The site on this bacterial DUF86 domain-containing protein posed a problem of mixed charge. Its helices displayed many arginines, interspersed with acidic side chains and with aromatic and aliphatic patches. A binder had to compensate for the water stripped from these groups, on a surface where a charge placed to attract one residue could repel its neighbour. All structures described here were computed, and each change in binding was a prediction rather than a measurement.

Target sequence: MIDRELVTRKMVLIAADLSTLEAVARKDRASYLASPTDELVAERLLERMIGRMIDINFHVITEAGQPPPADYYESFIRLSRLGALDHEFATRIAGCAGLRNRIVHEYDEIDPARVHEALQSAVEDIPAYLRRINEYLGQAPG

Starting nanobody (VHH): QVQLVESGGGLVQVGGSLRLSCVVSGSIFDYYIMGWYRQAPGKRREMVADIFSGGAANYAGSVKGRFTISRDNAKKTSYLQMNNVKPEDTGVYYCRLDSDGDYWGQGTQVTVSS

Predicted structure:
């Protein structure tokens, strides 16, 4: 049975980071690249937010009685099979698993211009993910 | 307050095995990510493995097949089993907890000798 309170707490934490993420994303490329502080903030926010989404994915899949996904990318794809995400959206947002892995592996070497590009998608995709999970929780028996 | 205490580091011969432990004390959320990172002299810190509260694990390519991360949620402990160690595994290994905050241990030295 999905722990709705736990999932909601994780979603609230993701949502709490959105305003800061949006503020950094609104800076143009040149301003962002000139700001080591913005780079650190963006990388930490993306890492934290994506990690929490993956944690939610695994909980939902496991509580639906399915085996754990083989990796973090598949965790998003498996949500589409459950009807929580449509397939096109799931495939698009699943790419964030690779971004998180690069951030944790390469955070001194990651290209900040690529992170700034990822911010442009994240400010739309993360709220969309939260809406779809919330709708899915409303459909599941309590 | 949250504290992470690592143990199990030390000297190990090439091809040998070593098991690291990290115990979390204090209050944390029910769902959290535990990880192990390492830093060799003159190199950047890199992720070795992480493990989600449900048991899903991810590994750096350089350790996949040789290292295994596991966790005991009741004891709030993560383990890193290091098998078939190589000289390049030498470094300071840090435990990480990503929960309602981002927490790190003080690190434990692992030295692989021939």
């Amino acid at each position: 049975m999905i722990d709705r309170e736990l999932v909601t707490r994780k979603m609230v934490l993701i949502a709490a980071d959105l305003s800061t993420l949006e503020a950094v994303a609104r800076k143009d490329r040149a301003s962002y690249l000139a700001s080591p502080t913005d780079e650190l903030v963006a990388e930490r926010l993306l890492e934290r937010m994506i990690g929490r989404m993956i944690d939610i994915n695994f909980h939902v899949i496991t509580e639906a009685g399915q085996p754990p996904p083989a990796d973090y990318y598949e965790s998003f794809i498996r949500l589409s099979r459950l009807g929580a995400l449509d397939h096109e959206f799931a495939t698009r947002i699943a790419g964030c698993a690779g971004l998180r892995n690069r951030i944790v592996h390469e955070y001194d070497e990651i290209d900040p211009a690529r992170v700034h590009e990822a911010l442009q998608s994240a400010v739309e995709d993360i709220p969309a993910y939260l809406r779809r999970i919330n709708e899915y929780l409303g459909q599941a028996p309590g | 307050q949250v504290q992470l205490v690592e143990s199990g580091g030390g000297l190990v011969q090439v091809g040998g095995s070593l098991r690291l432990s990290c115990v979390v004390s204090g209050s944390i959320f029910d769902y959290y990510i535990m990880g192990w990172y390492r830093q060799a002299p003159g190199k950047r810190r890199e992720m070795v493995a992480d493990i989600f509260s449900g048991g899903a694990a991810n590994y750096a390519g350089s350790v996949k097949g040789r290292f295994t991360i596991s966790r005991d949620n009741a004891k709030k402990t993560s383990y890193l089993q290091m098998n078939n160690v190589k000289p390049e595994d030498t470094g300071v290994y840090y435990c990480r907890l990503d929960s309602d905050g981002d927490y790190w241990g003080q690190g434990t030295q692992v030295t692989v000798s021939s």

Residues were numbered sequentially along each chain, not by an antibody scheme. In the starting model, the binder's CDR1 loop lay against target Leu6, Arg9, Lys10 and Leu13. CDR2 covered the region around target Asp55, Phe58, Tyr72 and Arg100, while CDR3 faced target Arg44, Glu47 and Arg52. Each step was made on the best design so far, called the parent sequence, and compared with it.

The first step, A56G/A57T, gave a prediction of better binding to the target. In CDR2, Ala56 had rested against target Phe58, whereas glycine only grazed Phe58 and Tyr72. Binder position 57 stayed at the fringe of target Tyr72. No new contact explained the gain, although glycine's backbone freedom may have helped the loop settle. Both swaps were kept.

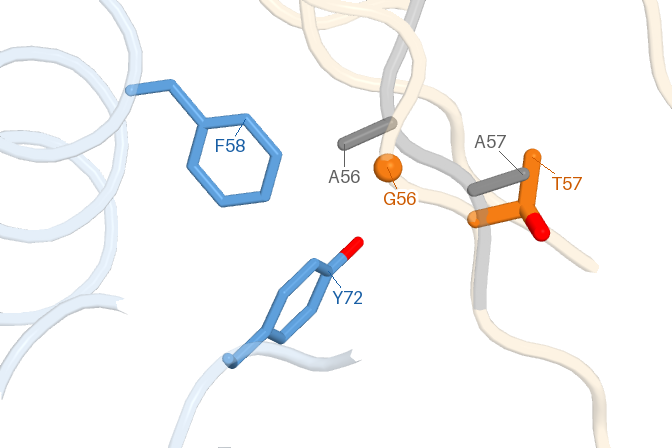
A56G/A57T beside target Phe58 and Tyr72, with old side chains in gray, new ones in orange and target residues in blue. Dashes in these pictures mark polar contacts in a single prediction; some don't hold up in repeat predictions, and the text doesn't count them.

The binder with F52N/Y59N was predicted to outbind the parent sequence. Phe52 in CDR2 had lain across target Gly51, Ile54, Asp55 and Tyr72; the smaller asparagine leaned on target Phe58, and binder Gly56 gained a backbone hydrogen bond to target Tyr72. Binder position 59 remained in marginal contact with target His105. An amide may have suited the surroundings of Asp55 better than a phenyl ring, but the swaps were not separated, and both went forward.

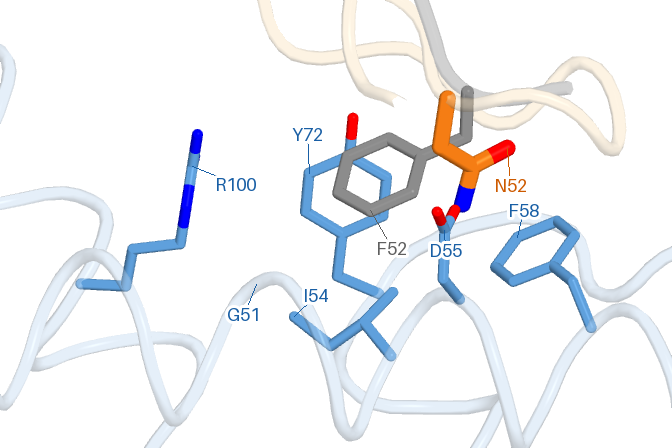
F52N among target Gly51, Ile54, Asp55, Phe58 and Tyr72.

In the predictions, Y32F/G54P appeared to be about neutral. CDR1 position 32 lost its backbone hydrogen bond to target Asp55, and binder Asp30 left target Leu6, while the new CDR2 proline settled against target Asp55 and Phe58. Gains and losses may have cancelled, and the parent sequence stayed as it was.

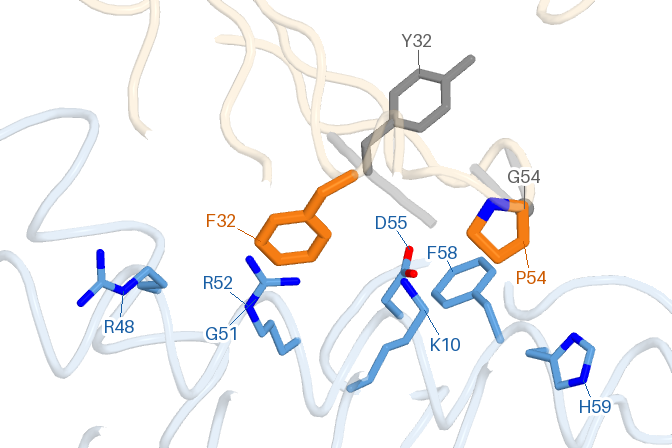
Y32F/G54P with target residues including Arg52, Asp55 and Phe58.

For modelled binding, D30N/Y32V was very harmful. In the parent's CDR1, Asp30 had touched target Leu6, and the Tyr32 backbone had hydrogen-bonded to target Asp55. The variant, short of both a negative charge and an aromatic ring, could not be placed reliably on the target, so no new contacts could explain the loss. It was dropped.

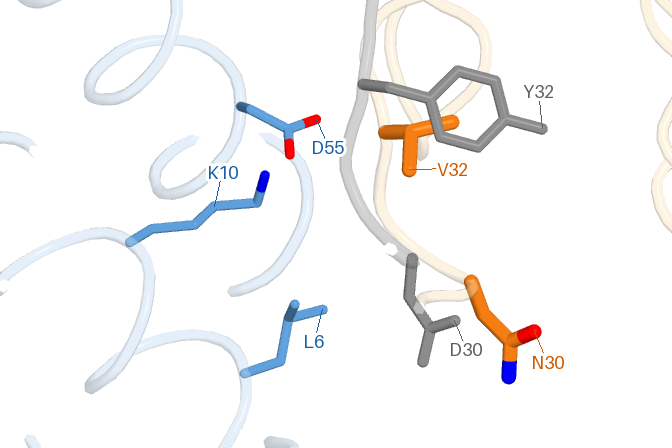
D30N/Y32V with target Leu6, Lys10 and Asp55.

Modelling S99K suggested far poorer binding. Ser99 in CDR3 had made a backbone hydrogen bond to target Arg52, and with lysine there no dependable complex emerged. A long, positive side chain was probably unwelcome in this arginine-rich part of the site. Serine was retained.

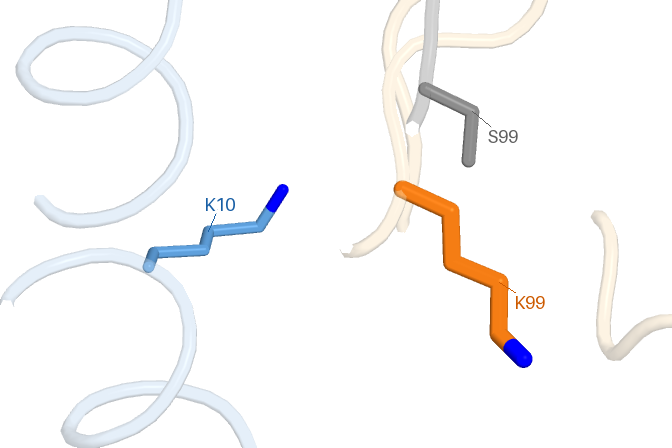
S99K shown with target Lys10.

The binder carrying F29Q/Y31S was expected to bind better than the parent sequence. In CDR1, Phe29 had covered target Arg9 and Leu13, and Tyr31 had contacted target Leu6, Lys10, Asp55 and His59, with hydrogen bonds to Lys10 and His59. Gln29 only brushed target Arg9, and Ser31 had no lasting partner. Between them, however, binder Asp30 moved from target Leu6 to Leu13 and formed a salt bridge with target Arg52. Removing the rings may have freed the loop to make that pairing. Both swaps were adopted.

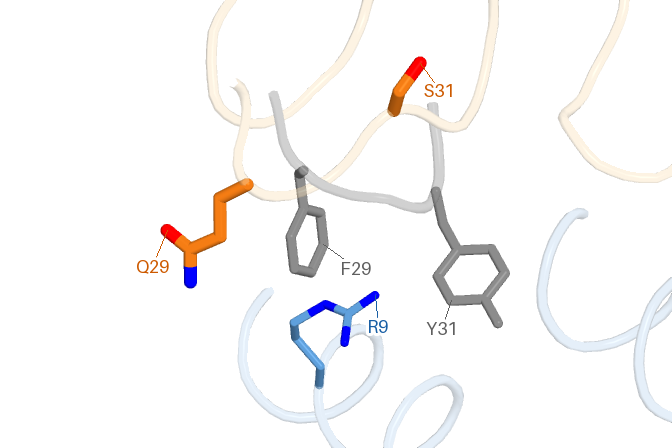
F29Q/Y31S near target Arg9, with the old binder laid onto the new pose.

As computed, D50E/N52S/S53Y appeared to compromise binding severely. In CDR2, Glu50 kept the aspartate's bonds to target Tyr72 and Arg100, but its longer side chain brought negative charge close to target Glu47. Ser52 largely lost the asparagine's contact with target Phe58, and Tyr53 lost the serine's hydrogen bonds to target Asp55. The whole binder shifted as well. Any of the swaps could have contributed, and none was kept.

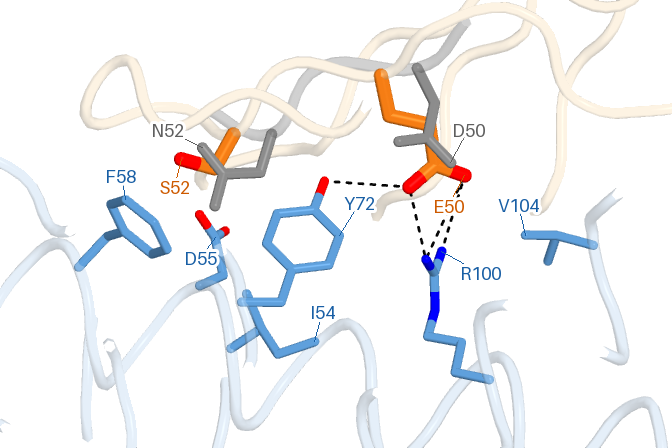
D50E/N52S with target Asp55, Phe58, Tyr72 and Arg100.

For predicted binding, S31L/D100E was essentially inconsequential. CDR1 position 31 had no stable contact before or after, and CDR3 position 100 gave up only a glancing approach to target Arg48 and Arg52. Binder Asp30 traded its salt bridge with target Arg52 for one with Arg9. The peripheral location of both swaps fitted the flat result, and the parent sequence stood.

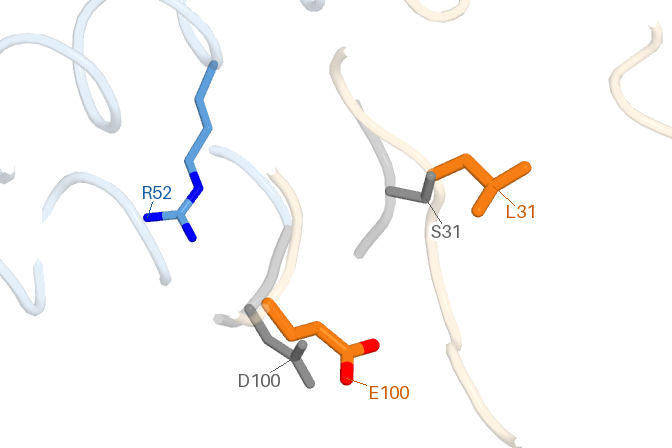
S31L/D100E shown with target Arg52.

The prediction for D30Q/G54V pointed to much poorer binding. Binder Asp30 had formed salt bridges with target Lys10 and Arg52, which neutral glutamine could not reproduce. Valine added a branched side chain to CDR2 where glycine had skimmed target Asp55 and Phe58. Without a trustworthy bound structure, neither explanation could be checked, and the pair was discarded.

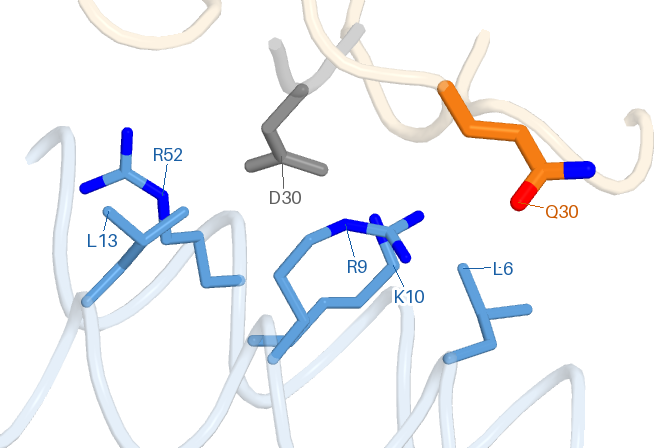
D30Q near target Arg9, Lys10, Leu13 and Arg52, with the variant laid onto the earlier design's pose.

With Y32E/S53N/D98W, the binder was predicted to outperform the parent sequence. Asp98 in CDR3 had paired with target Arg44 but sat near the like charge of Glu47. Tryptophan instead lay against target Arg44, Glu47 and Arg48 and hydrogen-bonded to the Arg44 backbone. Its broad, uncharged ring plausibly suited those long side chains while removing the repulsion. In CDR1, Glu32 exchanged the tyrosine's wide contact with target Arg48, Gly51, Arg52 and Asp55 for a salt bridge to Arg52, at the price of a like charge near Asp55. Binder Asn53 kept a backbone hydrogen bond to target Asp55. All three swaps were carried forward.

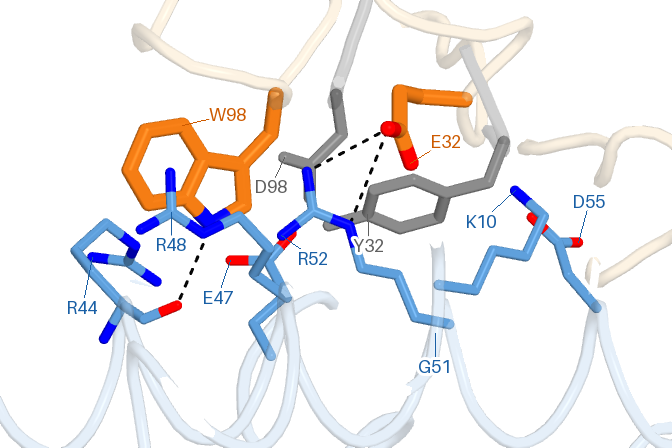
Y32E/D98W with target Arg44, Glu47, Arg48, Arg52 and Asp55.

In the models, E32Y/W98D appeared to weaken binding greatly. This step reversed two of the preceding swaps while leaving Asn53 in the binder. Tyr32 scarcely reached target Asp55, Asp98 returned to its mixed surroundings by target Arg44 and Glu47, and binder Ser99 lost a backbone hydrogen bond to target Arg48. The result implied that S53N alone had not produced the earlier gain. Glu32 and Trp98 stayed.

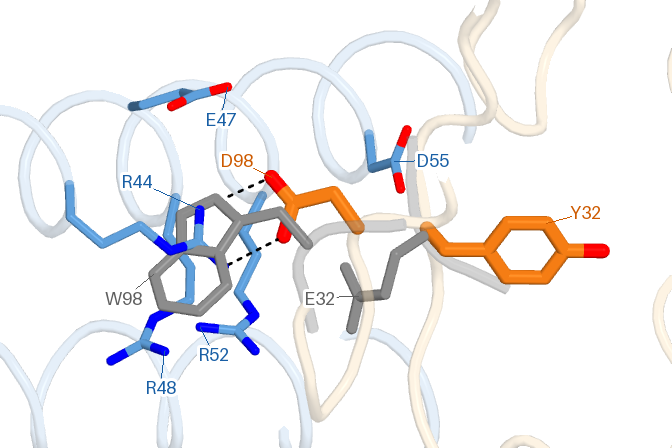
E32Y/W98D with target Arg44, Glu47, Arg48, Arg52 and Asp55.

For computed binding, S31K/G56D was highly damaging. Binder Ser31 had lain at the edge of target Lys10 and Asp55, and the Gly56 backbone had hydrogen-bonded to target Tyr72. The variant found no convincing placement. Repulsion from target Lys10 and a disturbed CDR2 backbone were both possible causes, and neither swap was kept.

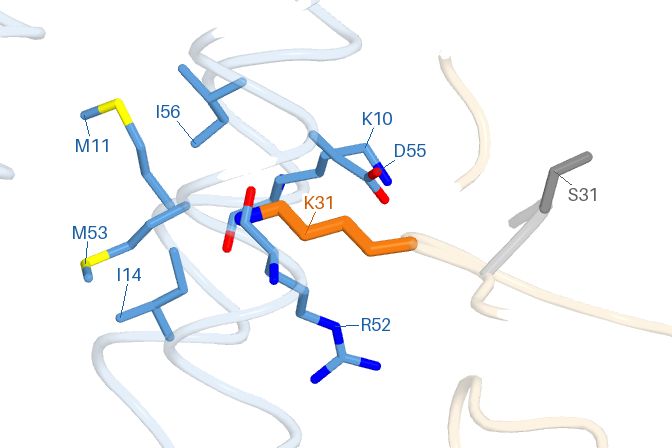
S31K near target Lys10, Arg52 and Asp55, with the variant laid onto the earlier design's pose.

Modelling D30A/S31Y/G56L suggested much weaker binding. Ala30 gave up the salt bridge that the aspartate now made with target Arg9, and Tyr31 remained as peripheral as serine. Leu56 reached target Phe58, Pro69, Asp71 and Tyr72, but the glycine's backbone hydrogen bond disappeared, as did the packing of binder Asn52 against target Phe58 and Tyr72. The leucine may have gained its contacts by displacing more useful ones. The parent sequence was retained.

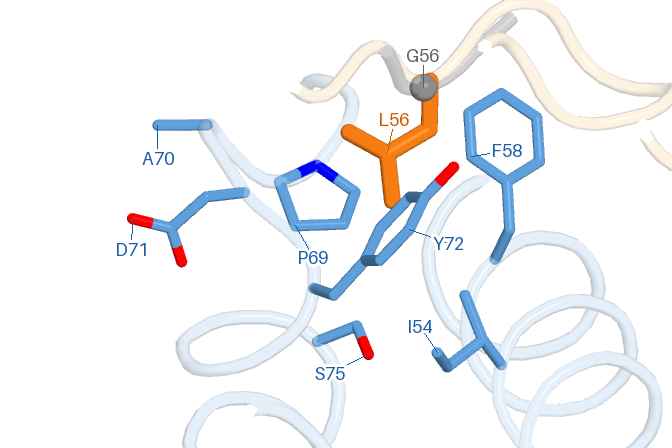
G56L among target Phe58, Pro69, Asp71 and Tyr72.

The binder with T57V/D102F was predicted to fall far short of the parent sequence. CDR2 position 57 still only grazed target Tyr72. In CDR3, Phe102 pressed against target Arg44 and Glu47, where aspartate had hardly made contact. Meanwhile binder Trp98 lost its hydrogen bond to the target Arg44 backbone, and binder Ile33 and Asn52 lost interactions with target Gly51 and Asp55, respectively. A second ring may have competed with the tryptophan, though the valine could not be cleared of blame. Both swaps were dropped.

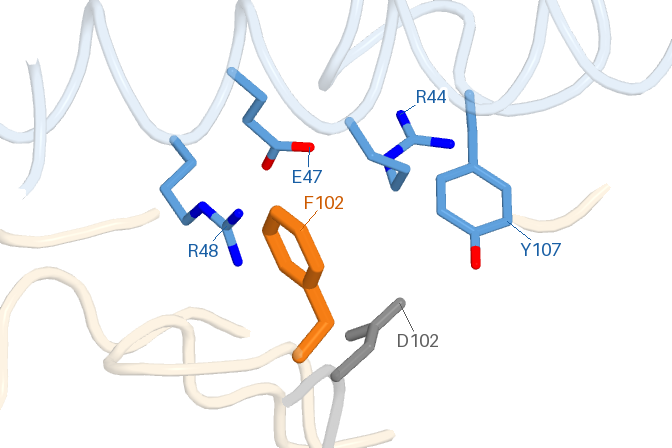
D102F with target Arg44, Glu47, Arg48 and Tyr107.

By prediction, W98K appeared to compromise binding badly. The tryptophan's packing on target Arg44, Glu47 and Arg48 and its hydrogen bond gave way to a positive charge beside target Arg44. Binder Ile33, Asn52 and Ser99 also lost interactions. This lone swap showed that position 98 mattered in the models, probably through both lost packing and added repulsion. Tryptophan was kept.

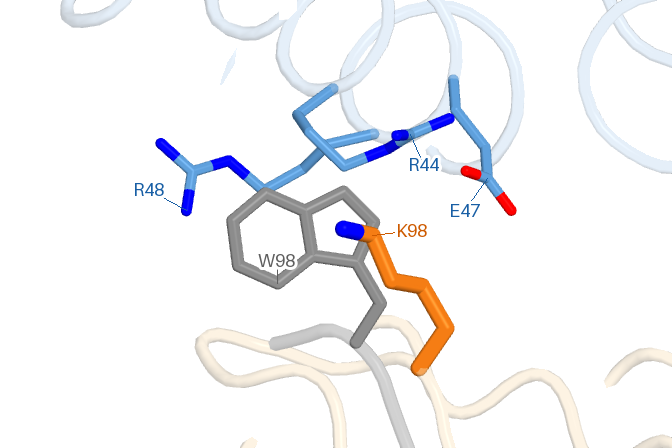
W98K beside target Arg44, Glu47 and Arg48.

For predicted binding, S31L on its own was beneficial. Like serine, the CDR1 leucine only skimmed target Lys10 and Asp55, so its own contacts did not explain the gain. Binder Asn53 acquired another hydrogen bond to target Asp55, which hinted at an indirect effect. The same swap had been neutral alongside D100E in an earlier parent, so either that partner or the background may have masked it. Leu31 was adopted.

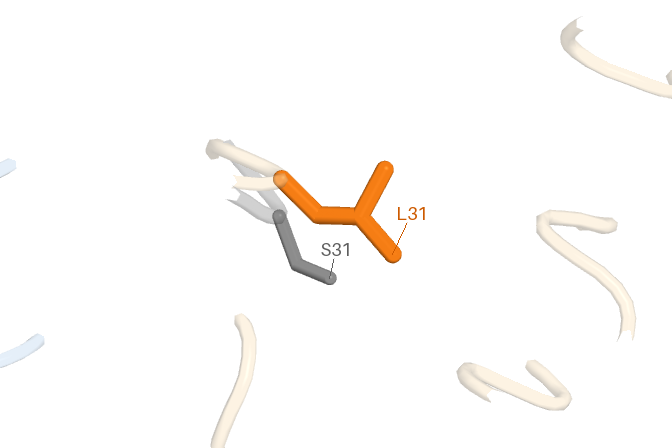
S31L, with no target residue close enough to be drawn.

The computed result for L31G/G56S suggested far poorer binding. Binder Leu31 had made little direct contact, while Gly56 had supplied the backbone hydrogen bond to target Tyr72. No reliable complex was obtained, leaving a looser CDR1 and a more constrained CDR2 as conjectures. Neither swap was taken up.

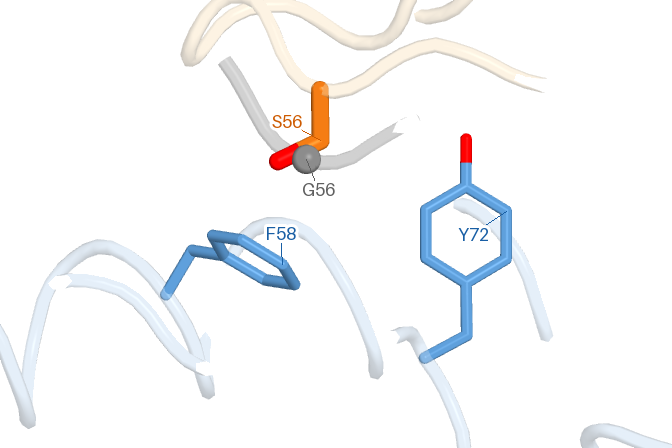
G56S beside target Phe58 and Tyr72.

The best design overall carried F29Q/Y31L/Y32E/F52N/S53N/A56G/A57T/Y59N/D98W. It was predicted to bind far better than the starting nanobody, with a confidently modelled interface.

Final sequence: QVQLVESGGGLVQVGGSLRLSCVVSGSIQDLEIMGWYRQAPGKRREMVADINNGGGTNNAGSVKGRFTISRDNAKKTSYLQMNNVKPEDTGVYYCRLWSDGDYWGQGTQVTVSS

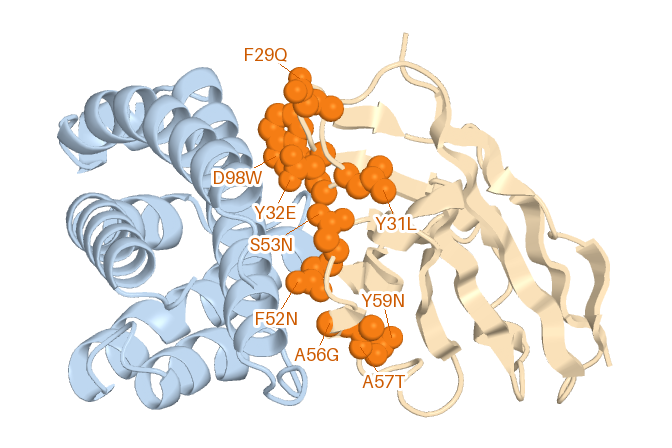
The whole final complex, with the target in pale blue, the binder in pale orange and side chains that differ from the start as orange spheres.

Taken together, the predictions favored a large, uncharged aromatic at binder position 98, laid over target Arg44, Glu47 and Arg48, with a small Ser99 bonding through its backbone alongside. In CDR1 they favored acids, Asp30 facing target Arg9 and Glu32 facing target Arg52, and they preferred leucine to serine between them. In CDR2 they favored compact polar residues, with Asn52 and Asn53 hydrogen-bonding to target Asp55, and Gly56 offering its backbone to target Tyr72.

Several inherited contacts completed the interface, though none was tested alone. Binder Asp50 bonded to target Tyr72 and Arg100, Asn58 to target Asn101, and Arg96 to target Glu47. Binder Ile33 lay against target Gly51, Tyr72 and Arg100. From the framework, Met47 covered target Val104 and His105, and the binder's own Arg44 paired with target Glu109.

The clearest thing to avoid, by these predictions, was lysine at binder position 98 or 99, next to the target's arginines. Every step that replaced Asp30 or Gly56 also fared much worse, as did those placing glutamate at binder position 50 or phenylalanine at 102, although other swaps always accompanied them. Extra contact from a bulky side chain was no guarantee of improvement: the models favored bulk where it left the neighbouring hydrogen bonds of CDR2 and CDR3 to the target largely intact.